The target is the OCT domain of the GTPase Obg from Mesoplasma florum.

Target sequence: RLEEDEEDIQIINKGNGRWEVAGDTIYKIYQKFPITTDDNLLLFNEKLKKSGVYDMLRERGVGAGDIVKVFEYELEWMD

Starting nanobody, numbered sequentially along the chain: DVQLQASGGGSVQAGGSLRLSCVASQNIERFAQLGWYRQVPGSQRERVALIVGDFKLYAGSVEGRFTISRDNAKNSIYLQMNNLKPEDSAVYYCRAHSSDGYWGQGTQVTVSS

Co-folded model of the target and the binder:
Amino acid sequence: RLEEDEEDIQIINKGNGRWEVAGDTIYKIYQKFPITTDDNLLLFNEKLKKSGVYDMLRERGVGAGDIVKVFEYELEWMD
Amino acid sequence: DVQLQASGGGSVQAGGSLRLSCVASQNIERFAQLGWYRQVPGSQRERVALIVGDFKLYAGSVEGRFTISRDNAKNSIYLQMNNLKPEDSAVYYCRAHSSDGYWGQGTQVTVSS
């Protein structure tokens, strides 16, 4: 019997329109696709979306113009 | 082949505003990244503003002053540039990117003090 991988995704509402996204799942994506080229940014975002981060942010009430921090990067949410 | 046609550049005094437009020959919804870059002679092109999925990303030097947007019905992306500074003077290029990347021809922005 094999253990299944568990996702560890943390969405932290810091208030005042600021959010942080963290967790081992996000760290693995960041390690594989550092946002240093446009190609890596594309792949990073695709994996971030597939991981469910977009849906988790929407469920928690992210609004247009909010800042979402993923490691050292600050991303502005749009509608 | 995708054609991108950038426009809206010009001369303006510091503190002024300009709005750049970029019209694509195809549906821009097919592209994973849409953005604006700029280049000063003798330097590499630098990223100014991108739309990636449901996020926008701005260069630190333009954050709070520039706004990227898109209108899918018009196959267009825009860059609203407010509170312009002389250091914003450059040729601005739009780009649409997925597996392949396409560039517009550029539009000159000149900001005088």

None of these binders has been made or assayed; all structures and binding effects are computed predictions.

Trial 1 introduces L50Q, I51L, D54N and F55Q into CDR2 of the starting nanobody, which has no reliable bound model and thus no assignable contacts. If these mutations are made, predicted binding goes down. The variant cannot be placed reliably either, so the loss has no structural explanation, and the starting design remains the parent.

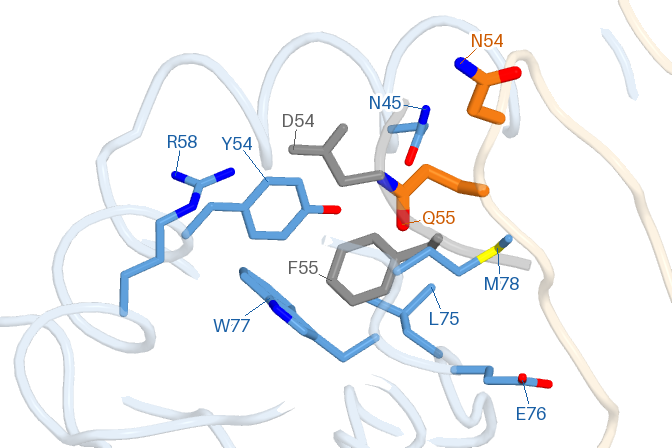
F55Q and D54N near target Y54, R58, L75 and W77, with old side chains in gray, new ones in orange and target residues in blue. Throughout, dashed lines are the polar contacts of just the one model drawn; only those that persist from model to model count as bonds in the text.

Trial 2 makes D54Y alone, replacing a CDR2 aspartate whose partners are undefined. The change seems to do little to predicted binding, and it is not kept. The variant does adopt a credible pose, in which the tyrosine lies against target Y54, R58 and W77, hydrogen-bonds to R58 and pairs its backbone with that of M78. These contacts bring no evident advantage.

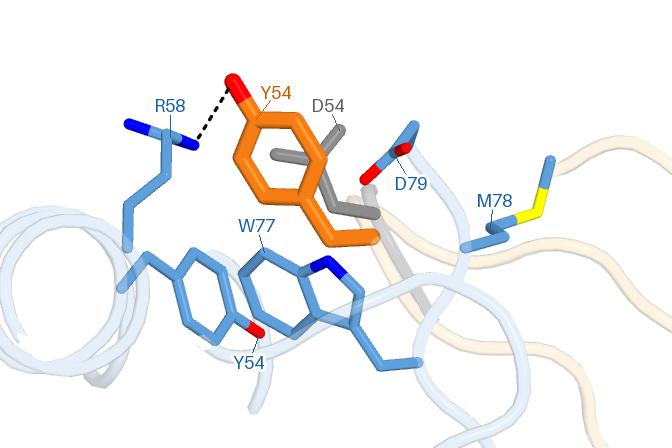
Binder mutation D54Y beside target Y54, R58, W77, M78 and D79.

Trial 3 combines L50V, G53S and Y58K in CDR2 with H97D in CDR3, all at positions without assignable contacts. Put simply, the set is predicted to make the nanobody bind less tightly, and it is dropped. The variant's placement is too uncertain to suggest a cause.

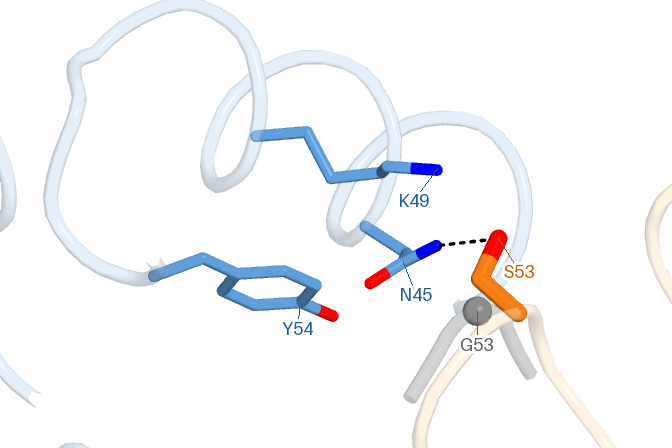
G53S with target N45, K49 and Y54.

Trial 4 makes I51T, V52A and D54T in CDR2 and R95T in CDR3, again with no dependable picture of what the old residues touch. For this combination, predicted binding is lower. No reliable pose emerges to explain the result, and the parent is unchanged.

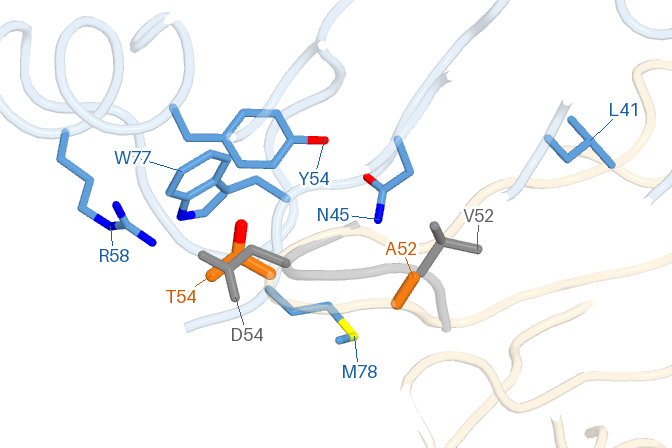
D54T and V52A near target L41, N45, Y54, R58 and W77.

Trial 5 pairs A32F in CDR1 with H97N in CDR3; neither original residue has defined partners. Once both are introduced, the modelled interaction strengthens greatly, and the variant becomes the parent. Binder F32 rests on the helical target residues N45, E46 and K49, while binder N97 touches target L42. The phenyl ring plausibly covers a stretch of helix that alanine cannot reach, although the two mutations' contributions cannot be separated.

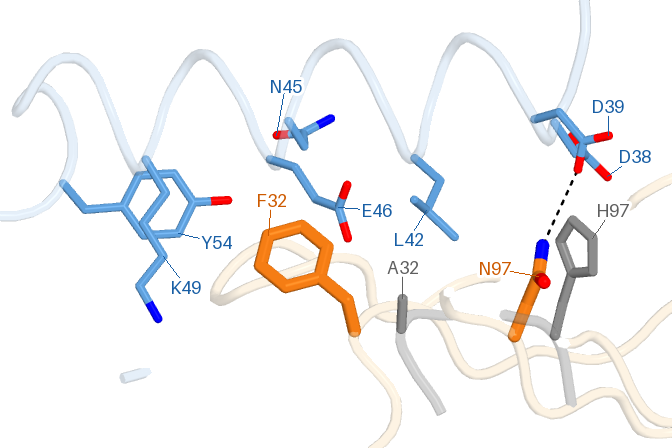
A32F and H97N with target D39, L42, N45, E46 and K49.

Trial 6 makes D54S and K56L in CDR2. Binder D54 contacts target Y54 and W77, forms a salt bridge with R58 and shares a backbone hydrogen bond with M78. Binder K56 pairs its backbone with that of the target strand residue E76 and lies against E76 and M78. The pair is predicted to be roughly neutral for binding and is not retained. S54 replaces the salt bridge with hydrogen bonds to target R58 and D79 and adds one from its backbone to target Y54. Packing and backbone pairing persist at both positions, so the variant may simply trade one polar arrangement for a comparable one.

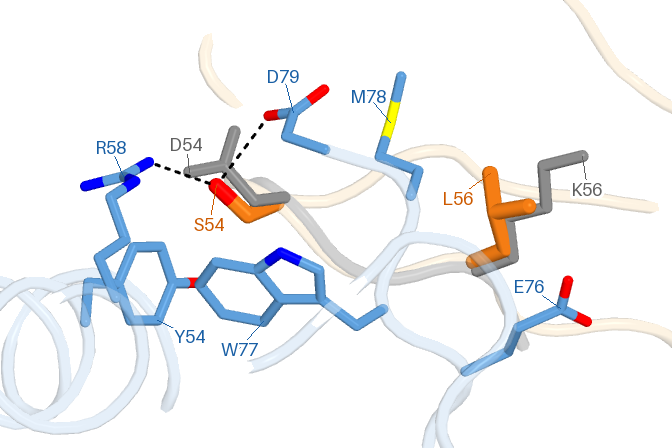
D54S and K56L alongside target Y54, R58 and E76 through D79.

Trial 7 isolates K56L, replacing the lysine that lies on target E76 and M78. If this mutation is made alone, predicted binding stays about where it was, and the parent stands. Leucine keeps both partners and the backbone hydrogen bond. Elsewhere, binder V52 reaches target L41 and binder R95 forms a salt bridge with target D39, without net benefit. Position 56 probably contributes through its main chain and aliphatic carbons, which both residues supply.

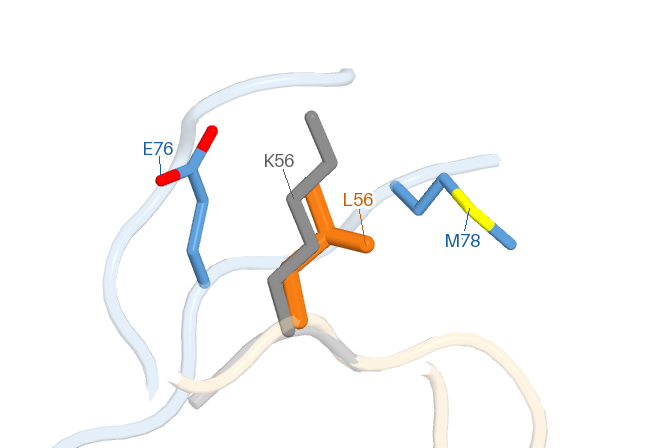
K56L next to target E76 and M78.

Trial 8 combines V52S, D54S and K56L with S98G in CDR3. In the parent, V52 leans on target N45 and S98 only grazes target L42, while D54 and K56 hold the salt bridge and backbone pairing described above. The change seems to help predicted binding, and all four mutations pass into the new parent. S52 now hydrogen-bonds to target N45, S54 and L56 behave as in trial 6, and G98 remains marginal. Binder Q33 gains a hydrogen bond to the backbone of target L42, and binder F32 loses target K49. Because D54S and K56L were neutral together, the gain likely involves V52S or S98G. A hydroxyl suits the amide of N45, but no variant isolates that effect.

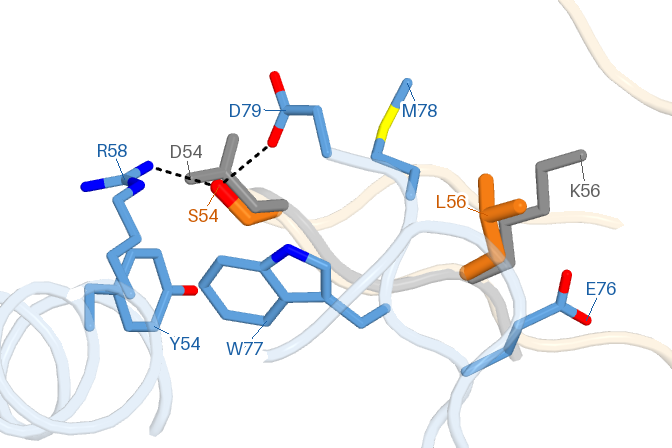
D54S and K56L in the four-mutation variant, with target Y54, R58 and E76 through D79.

Trial 9 makes F55L in CDR2, where the phenylalanine sits among target L48, Y54, V68, L75 and W77, a hydrophobic pocket between helices and strands. Put simply, the mutation is expected to make the nanobody bind far less tightly, and it is discarded. Leucine reaches only target L75 and W77. Binder N97 also loses target D39 and L42, and new packing by binder F32, L50 and S52 does not compensate. The smaller, branched side chain probably leaves much of the pocket unfilled.

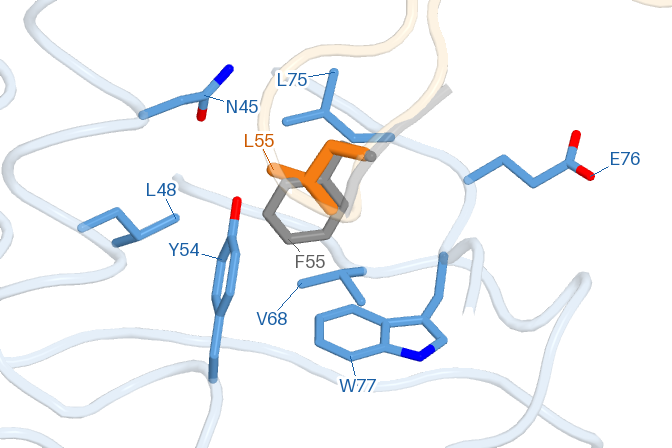
F55L among target L48, Y54, V68, L75 and W77.

Trial 10 makes F32L, replacing the CDR1 ring that lies on target N45 and E46. For this mutation, predicted binding is about steady, and the parent keeps F32. Leucine retains both partners and adds target L42, while nearby contacts reshuffle; for instance, binder Q33 and L50 take over packing against target D38 from binder Y37. This helix surface appears to accept a sizeable hydrophobic residue without requiring a ring.

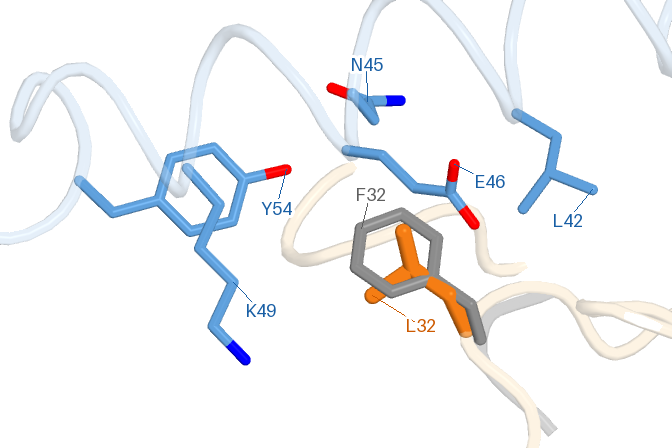
F32L beside target L42, N45, E46 and K49.

Trial 11 combines F32L, S52V, S54G and L56K. In the parent, F32 touches target N45 and E46, S52 hydrogen-bonds to target N45, S54 engages target Y54, R58 and W77 through D79, and L56 lies on target E76 and M78. Once the four mutations are introduced, the modelled interaction weakens sharply, and none is kept. G54 preserves only the backbone hydrogen bonds, V52 touches target L41 and N45 without a hydrogen bond, and L32 contacts only target L42, which binder Q33 and N97 lose. K56 keeps the leucine's contacts. Since single exchanges at 32 and 56 were neutral, loss of the two serine hydroxyls is the likelier cause, perhaps compounded by the flexibility of glycine.

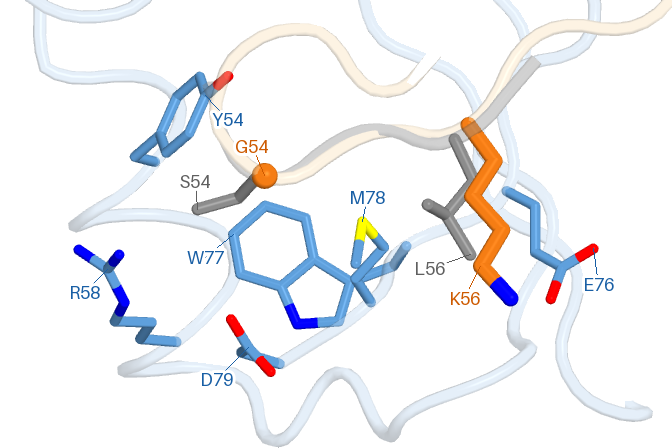
S54G and L56K with target Y54, R58 and E76 through D79.

Trial 12 makes L56F and L57G in CDR2. Binder L56 runs along target E76 and M78, and binder L57 meets target L41 and L75. The pair is predicted to be strongly destabilizing for binding and is rejected. The variant has no dependable pose. Glycine may remove a hydrophobic link between the target's helix and strand and loosen the adjacent backbone pairing, but a penalty from the bulkier F56 cannot be excluded.

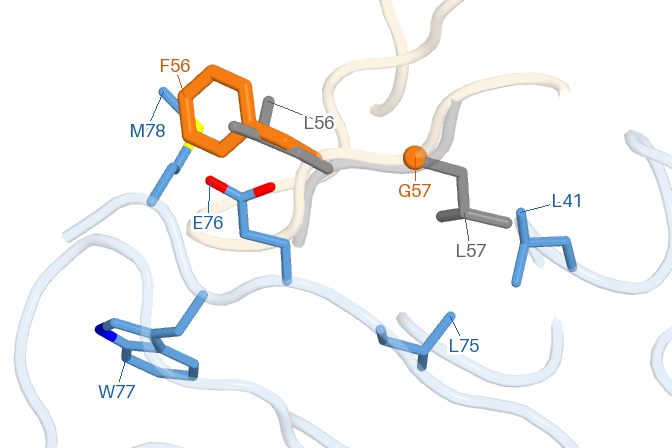
L56F and L57G superposed on the parent's pose, with target L41 and L75 through M78.

Trial 13 makes Y58H at a CDR2 position that only brushes target E76. If this mutation is made, predicted binding goes up, and the variant becomes the parent. The histidine has no consistent target partner, and the only contact gained is between binder L50 and target D38. The contacts do not clearly explain the improvement, which may be indirect.

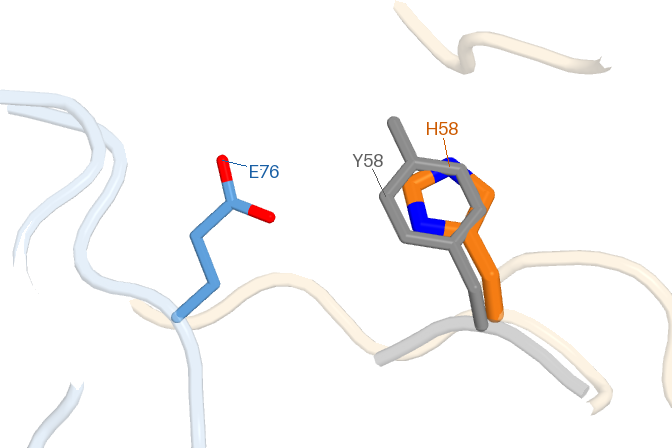
Binder mutation Y58H near target E76.

Trial 14 makes F32K and F55M. In this parent, F32 covers target L42, N45 and E46, and F55 contacts target N45 as well as the five pocket residues. The change seems to hurt predicted binding severely, and it is not kept. No trustworthy pose remains. In light of F55L, methionine may be a poor substitute for the ring, although a charge at binder position 32 could also contribute.

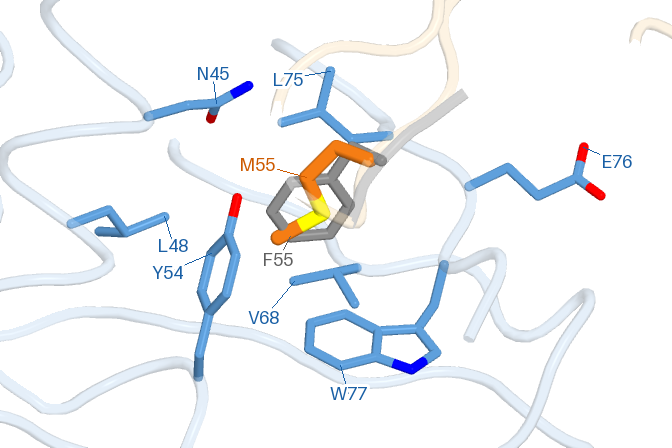
F55M among target N45, L48, Y54, V68, L75 and W77.

Trial 15 makes L50I and S54R. Binder L50 touches target D38, while binder S54 lies against target Y54 and W77 and hydrogen-bonds to R58 and D79. Put simply, the pair is predicted to loosen binding, and the parent stays. R54 keeps the backbone hydrogen bonds and packing and bonds to the backbone of target D79, but it brings a positive charge close to target R58. I50 contacts target L41 instead of D38, and binder R47 loses its salt bridge to target D38, although R47 and binder Q33 find new hydrogen bonds. Charge repulsion and the lost salt bridge are both plausible causes.

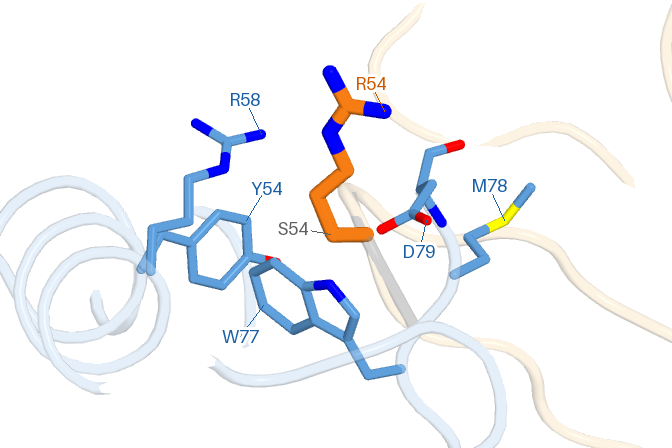
S54R beside target Y54, R58, W77, M78 and D79.

Trial 16 makes F32W and F55S, replacing the ring on target L42, N45 and E46 and the ring in the hydrophobic pocket. For this pair, predicted binding is much lower, and neither mutation is kept. The variant cannot be positioned with confidence. A small, polar serine probably leaves the pocket empty, consistent with the other substitutions at 55, while the effect of tryptophan alone is unknown.

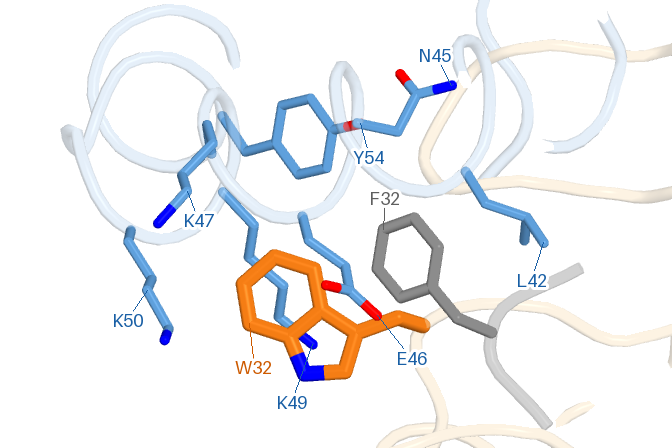
F32W near target L42, N45, E46, K49 and K50.

The best design overall is that of trial 13, carrying A32F, V52S, D54S, K56L, Y58H, H97N and S98G. It is predicted to bind far better than the starting nanobody, and its interface is modelled with confidence.

Final sequence: DVQLQASGGGSVQAGGSLRLSCVASQNIERFFQLGWYRQVPGSQRERVALISGSFLLHAGSVEGRFTISRDNAKNSIYLQMNNLKPEDSAVYYCRANGSDGYWGQGTQVTVSS

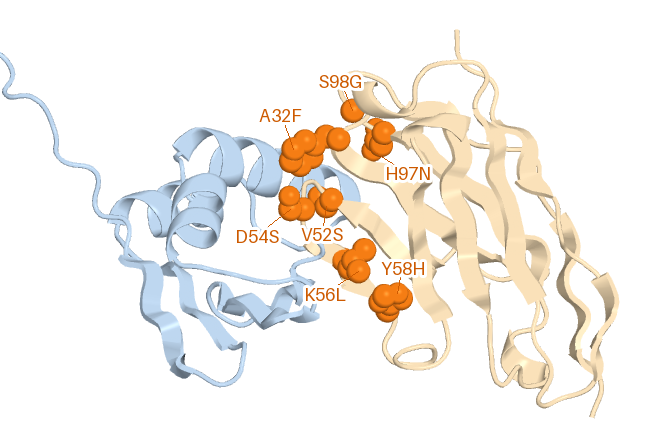
The final complex, with the target in pale blue, the binder in pale orange and side chains that differ from the start as orange spheres.

The predictions favor a binder whose CDR2 pairs its backbone with target E76 and M78, through positions 56 and 54, and sets F55 into the pocket lined by target L48, Y54, V68, L75 and W77. Beside it, binder L57 covers target L41 and L75, while position 56 accepts leucine or lysine. Serine is favored at 52, facing target N45, and position 54 suits a residue that can bond to target R58, as serine, aspartate and tyrosine all do. At the edge of the site, histidine is preferred to tyrosine at binder position 58, for unclear reasons.

On the helical face, the predictions favor phenylalanine or leucine at binder position 32, over target L42, N45 and E46. Polar partners meet the acidic residues nearby, with binder Q33 and the framework residues Y37 and R47 at target D38, and binder N97 at target D39. The clearest change to avoid is shrinking F55. Evidence from combined mutations also argues against glycine at binder positions 54 and 57 and against a positive charge next to target R58.